Q: What surface does the binder cover on this target, a MarR family DNA-binding transcriptional regulator from Microbacteriaceae?

Target: MTNESSLDRAEIAARLALSVGRLNRRIRATSDTLTPGQISALSTIVRCGPIRPGDLARVERVAAPTITRLLADLETKKLVTRTADPDDGRSFFVGSTDAGAEAILRARTERAQHVLELFEELTDEQIAQLAGALDALDTAAGLTQNP

Starting minibinder, 70 residues: SDSELMRMWDRMLDAYREAVGAVNRARAAAGDDDDDDEEADEEAERILENIFGLLQILAILSYQISRRSQ

Predicted complex (target, then binder):
């Protein structure tokens, strides 16, 4: 006899939101000085640089003023550098410094390590349950297709 | 492998950028892109941080499942 067969979707949604927030705080427990937006933009610059700020804004789905502020912050941290566009002296390209490439590797490694530590706390049965839930997430993602 | 982890990281960031676009469009439609609206800015940041965390969890979980399934 179980009460779990009549699940309340609102309760499940609330539990999911709370659990994600708690997990996110555990993942960020180390000193992470980069915001998600900085991580995303720097990752693009490391992979695809040198890149024009306008092209970066398009990739990051942000407005031009937003990318300008984001690049200024990254430049202050010495994670990116500018080089003049040889074909247009008013334009520049943004590239990663060695420190920038290292910062992205560190952010990825530290965040991955925290999640791996959470997996070590789970039983194999719990991992299998999470793997089963991925099918539901794939279905939801397919239902949001935009023709 | 290292290339599998990088591909999952890149997919995670692509999904995050989609969420950024959606949030920014919603803020522009509501007129909330004023720098003086601190509560709206904080709420948007929390939403995006939660989305980023969820996407990281899914990416790492998918990577671990791939490694274990052989």
């Amino acid at each position: 006899m179980t009460n779990e067969s009549s699940l309340d979707r609102a309760e499940i949604a609330a539990r999911l939101a709370l659990s994600v927030g708690r997990l996110n705080r555990r993942i960020r427990a180390t000193s992470d000085t980069l915001t998600p937006g900085q991580i995303s933009a720097l990752s693009t610059i490391v992979r695809c640089g040198p890149i024009r700020p306008g092209d970066l804004a398009r990739v990051e789905r942000v407005a031009a003023p937003t990318i300008t502020r984001l690049l200024a912050d990254l430049e202050t941290k010495k994670l990116v550098t500018r080089t003049a566009d040889p074909d247009d002296g008013r334009s520049f390209f943004v590239g990663s410094t060695d420190a920038g490439a290292e910062a992205i590797l560190r952010a990825r490694t530290e965040r991955a390590q925290h999640v791996l530590e959470l997996f070590e706390e789970l039983t194999d049965e719990q991992i299998a349950q999470l793997a089963g839930a991925l099918d539901a997430l794939d279905t939801a993602a397919g239902l949001t297709q935009n023709p | 492998s290292d290339s599998e982890l990088m591909r999952m990281w890149d997919r995670m960031l692509d999904a995050y950028r989609e969420a950024v676009g959606a949030v920014n469009r919603a803020r522009a439609a509501a007129g909330d892109d004023d720098d003086d609206d601190e509560e709206a800015d904080e709420e948007a940041e929390r939403i995006l941080e939660n989305i980023f965390g969820l996407l990281q969890i899914l990416a790492i979980l998918s990577y671990q499942i791939s490694r274990r399934s052989q």

A: A mostly helical one. Binder helix 1 meets a largely polar, charged patch around target S40, T44 and E60, while helix 2 follows a greasier stretch including target L23, V115 and F119. All structures and outcomes here are computed estimates, not measurements. Each variant is compared with the reference, the best design so far.

Q: Is the binder swap F to L at position 52 a gain or a loss?

A: A large predicted loss. On helix 2, F52 rests against target P36 and I39. Leucine may be too small to replace the ring, though the variant has no reliable pose to inspect.

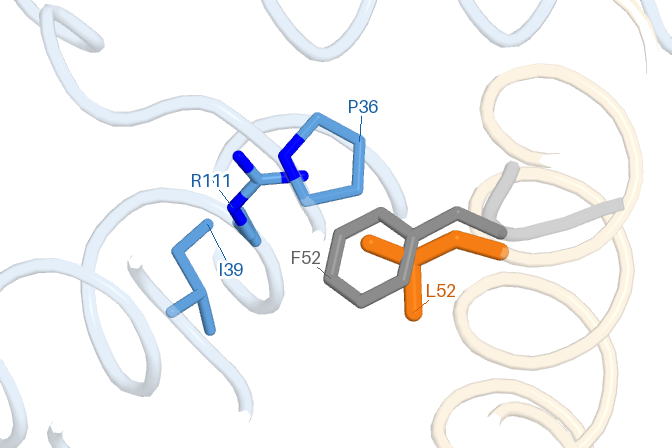
F to L at position 52, with the old side chain gray, the new one orange, and target P36, I39 and R111 blue. Here and below, any dashes link polar atoms that lie close in one sampled model; a bond that most other predictions lack is treated as absent in the text.

Q: Does G to D at position 21 raise, lower or preserve binding?

A: Preserves it, by prediction. This helix 1 glycine only grazes target R61, whereas aspartate forms a salt bridge with it. Binder R17 loses a hydrogen bond to the target S40 backbone, perhaps offsetting that. The reference stays.

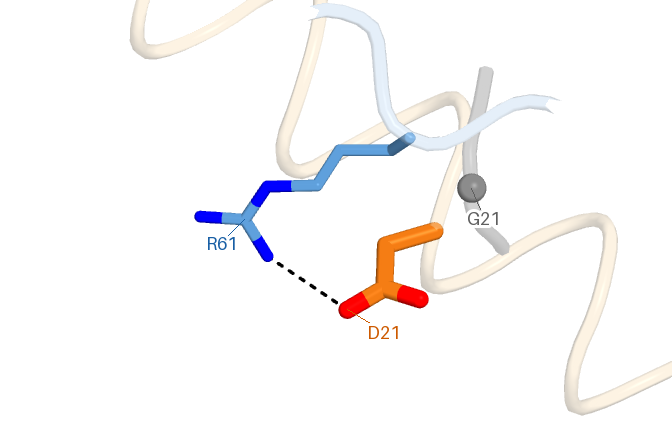
G to D at position 21, beside target R61.

Q: What happens with R to Y at position 17?

A: Predicted binding gets much weaker. From helix 1, R17 hydrogen-bonds to target S40 and T44, lies against V59 and forms a salt bridge with E60. Neutral, rigid tyrosine probably cannot reproduce this network, and the variant cannot be placed with confidence.

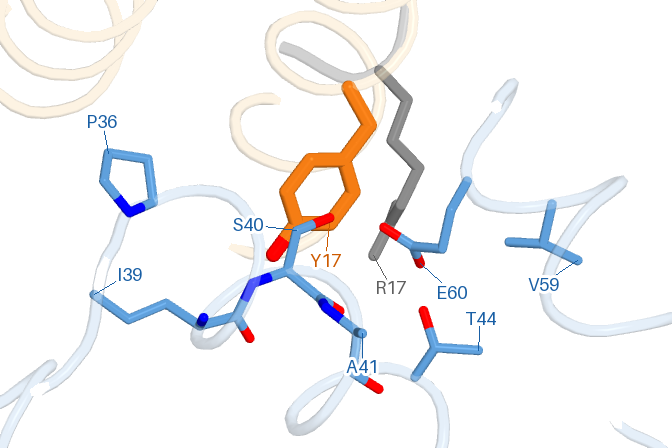
R to Y at position 17, overlaid on the reference pose near target S40, T44, V59 and E60.

Q: Is L to E at position 54 an upgrade over the reference?

A: No, a predicted sideways move, so leucine stays. Both side chains touch target V20 from helix 2, suggesting that glutamate's carbon stem is enough for this contact.

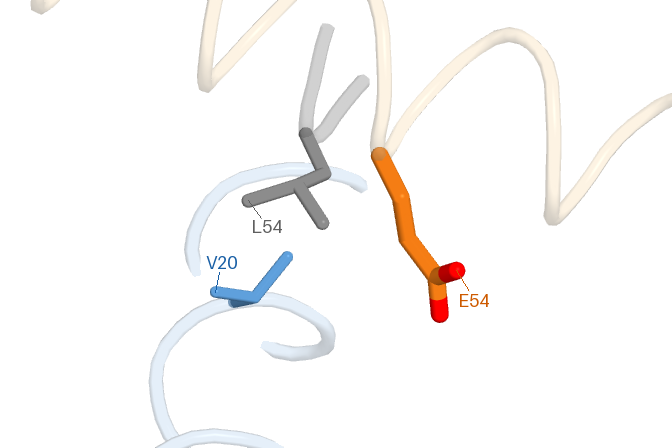
L to E at position 54, beside target V20.

Q: Should E to W at position 49 go into affinity maturation?

A: Optional; modelled binding is about the same. Helix 2 trades a salt bridge with target R28 for packing against R28 and T35 and a backbone hydrogen bond to target N24. These may cancel out, and the swap is not kept.

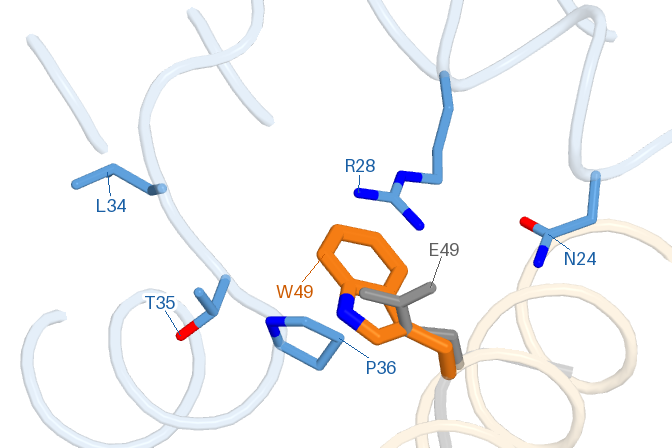
E to W at position 49, near target N24, R28, T35 and P36.

Q: Is F to E at position 52 a gain or a loss?

A: A large computed loss, with no dependable pose. Target P36 and I39 offer a nonpolar surface ill suited to a charge. Since leucine also fails, the ring's size and shape probably matter too.

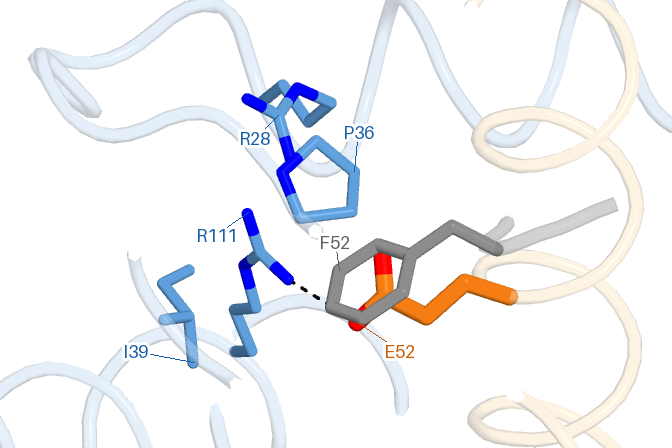
F to E at position 52, near target R28, P36, I39 and R111.

Q: Does R to S at position 17 raise, lower or preserve binding?

A: Lowers it, in the prediction. Serine only brushes target S40, V59, E60 and R61, apparently too short for arginine's hydrogen bonds, and it has no charge for the salt bridge.

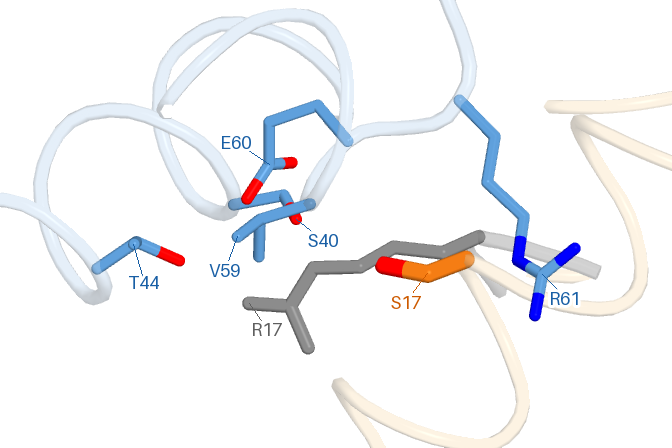
R to S at position 17, near target S40, T44, V59, E60 and R61.

Q: What happens if we go with L to S at position 13?

A: Binding is expected to weaken. L13 on helix 1 sits against target S40, and small, polar serine probably leaves that space unfilled, although its pose is uncertain.

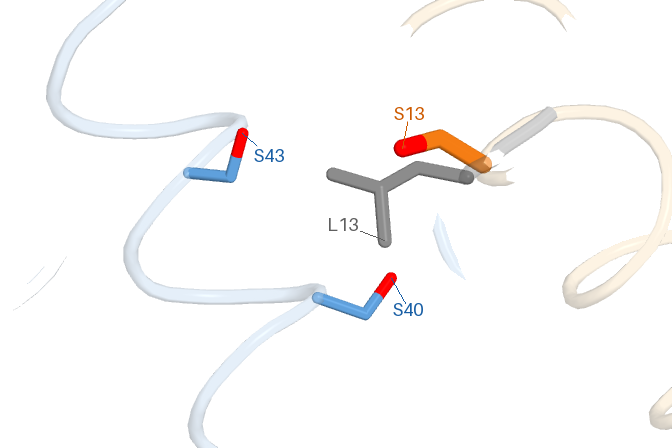
L to S at position 13, beside target S40 and S43.

Q: Is L to A at position 13 an upgrade?

A: No, a predicted downgrade. Alanine makes no lasting target contact, binder W9 loses target I39, and binder R17 loses its hydrogen bonds to target S40. Leucine's bulk seems to support its neighbours.

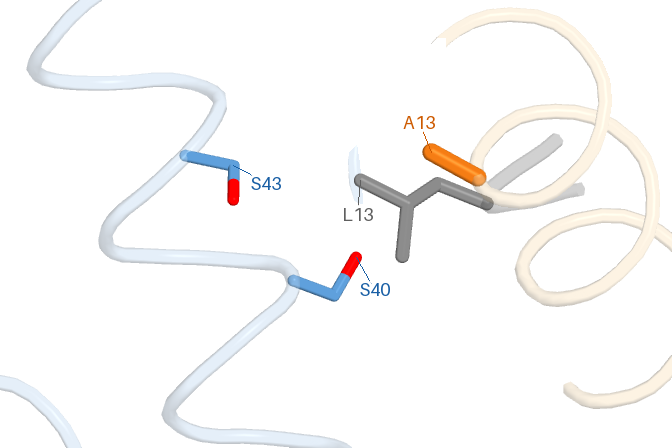
L to A at position 13, beside target S40 and S43.

Q: Should R to L at position 68 go into affinity maturation?

A: Yes; it boosts predicted binding, and this variant becomes the reference. Near the end of helix 2, a salt bridge with target D124 gives way to packing on target L116 and F119. Covering those greasy residues plausibly outweighs the ion pair. Binder L5, W9 and Q56 also gain contacts.

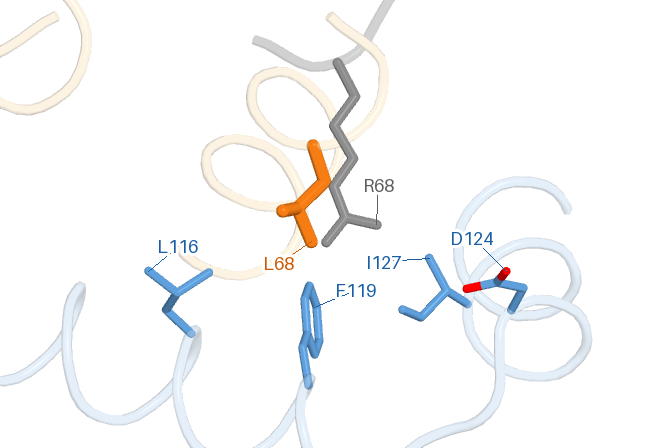
R to L at position 68, near target L116, F119, D124 and I127.

Q: Is G to D at position 53 a gain or a loss?

A: A predicted loss. Glycine on helix 2 hardly meets the target, while aspartate hydrogen-bonds to target N24. However, binder Q56 loses target I27, and binder Q64 loses its contacts with target A112 and F119. The added side chain may shift how the helix sits.

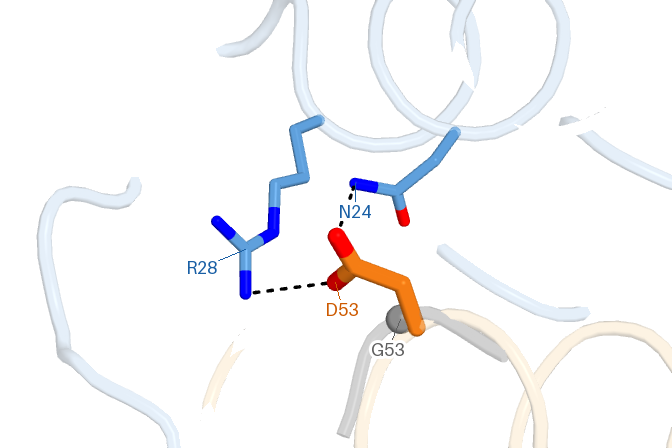
G to D at position 53, near target N24 and R28.

Q: Does A to D at position 30 raise, lower or preserve binding?

A: Lowers it, as modelled. Neither residue steadily touches the target from this helix 1 site. Binder W9 and Q64 lose hydrogen bonds, but the contacts do not explain why.

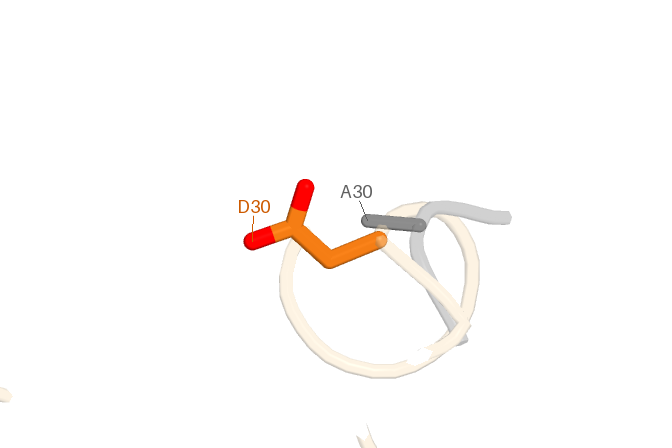
A to D at position 30, with no target residue close enough to draw.

Q: What happens with W to F at position 9?

A: Predicted binding falls sharply. In the reference, W9 on helix 1 nestles among target I39, A107, R108 and R111 and hydrogen-bonds to S43. Phenylalanine keeps only R108, probably because it is smaller and lacks the ring NH.

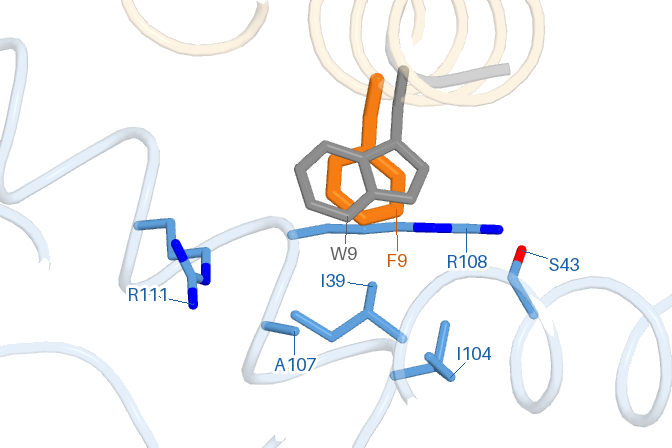
W to F at position 9, near target I39, S43, A107, R108 and R111.

Q: Is R to E at position 17 an upgrade?

A: No, a computed downgrade. Glutamate still reaches target T44 and V59, but loses the hydrogen bonds to S40. It also puts a negative charge beside target E60, likely turning attraction into repulsion.

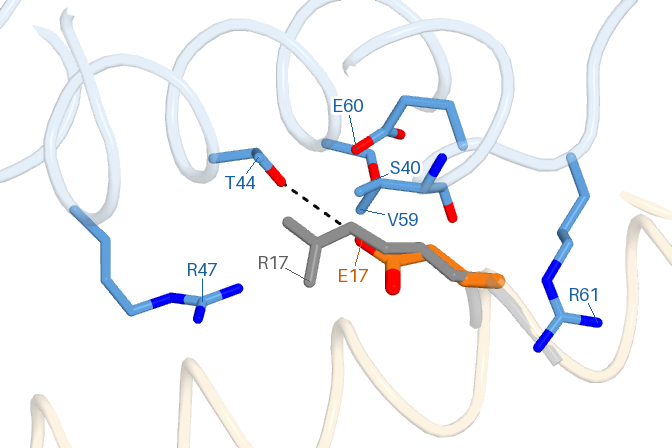
R to E at position 17, near target S40, T44, R47, V59 and E60.

Q: Should Q to R at position 64 go into affinity maturation?

A: No; it is predicted to undermine binding. Q64 on helix 2 hydrogen-bonds to the target A112 backbone and touches target V115, L116 and F119. Arginine retains only L116, suggesting that a longer, charged side chain fits this greasy patch poorly.

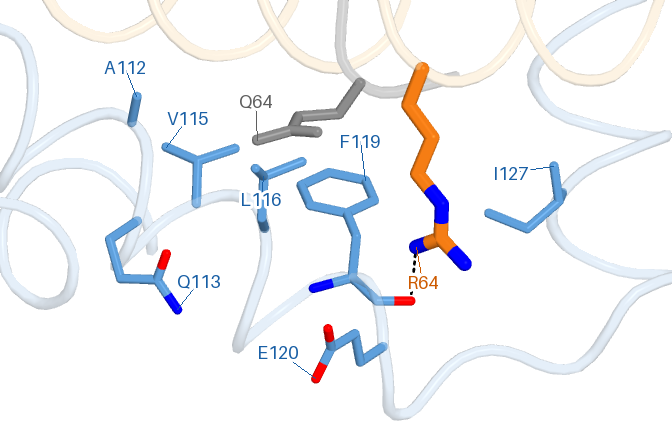
Q to R at position 64, near target A112, V115, L116 and F119.

Q: On the current reference, is R to Y at position 17 a gain or a loss?

A: Again a large predicted loss, without a trustworthy pose. Binder L68 apparently cannot make up for removing arginine's links to target S40, T44 and E60.

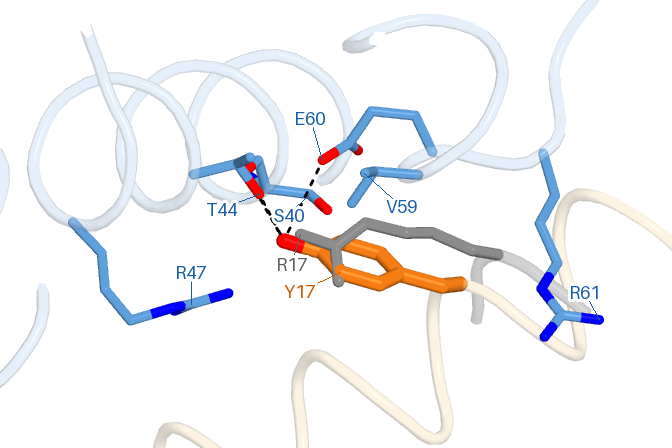
R to Y at position 17, near target S40, T44, R47 and E60.

Q: Does Y to F at position 16 raise, lower or preserve binding?

A: Lowers it greatly, by prediction. Y16 on helix 1 leans on target P36 and S40, and the swap removes only its hydroxyl. Y16 hydrogen-bonds to the target G37 backbone in the starting design but not in the reference, and the variant's pose is unreliable, so the cause is unclear.

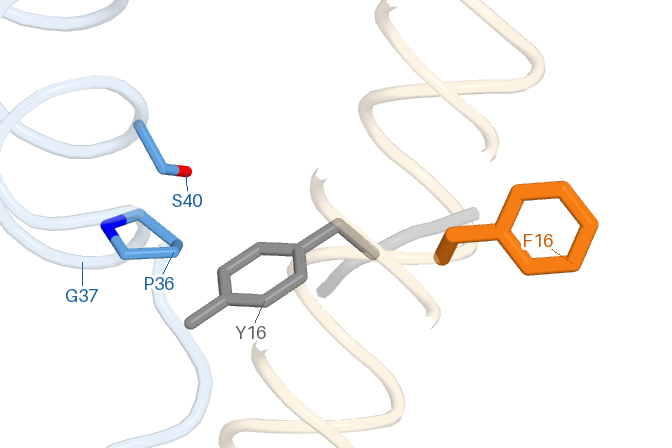
Y to F at position 16, overlaid on the reference pose near target P36, G37 and S40.

Q: What happens with S to R at position 62?

A: Predicted binding improves, making this variant the reference. Serine on helix 2 scarcely reaches target L134. Arginine lies against it and forms a salt bridge with target D138, so both its length and its charge probably help.

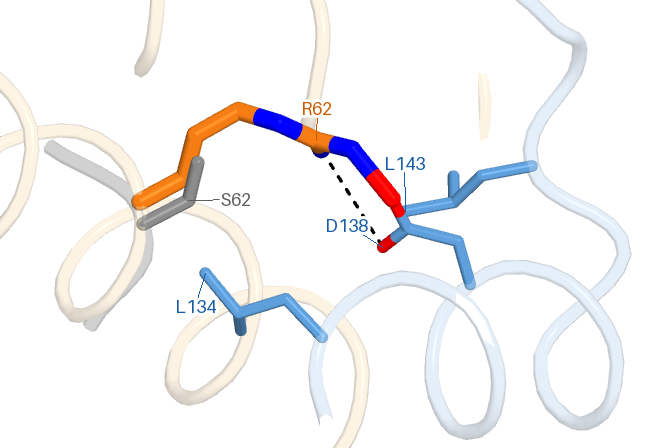
S to R at position 62, near target L134, D138 and L143.

Q: Which design is best overall?

A: The one carrying R to L at position 68 and S to R at position 62. Its predicted binding is far better than the start's, with moderate confidence in the modelled interface.

Final design: SDSELMRMWDRMLDAYREAVGAVNRARAAAGDDDDDDEEADEEAERILENIFGLLQILAILRYQISRLSQ

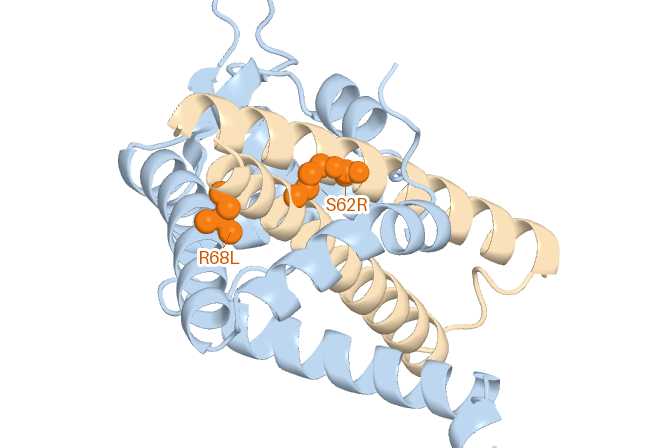
The final complex, target pale blue and binder pale orange, with the side chains changed from the start as orange spheres.

Q: What does this target want from a binder?

A: On helix 1, the predictions favor tryptophan at 9 for broad packing and a hydrogen bond, leucine's bulk at 13, tyrosine at 16, and arginine at 17 to reach target S40, T44 and E60. On helix 2, they favor phenylalanine at 52 against target P36 and I39, arginine at 62 beside target D138, and glutamine at 64 and leucine at 68 on the greasy patch around target F119.

Binder positions 21, 49 and 54 tolerate the swaps tried, without gain. The predictions argue against shrinking positions 9, 13 or 52, replacing binder Y16 or R17, and placing aspartate at 30 or 53 or arginine at 64.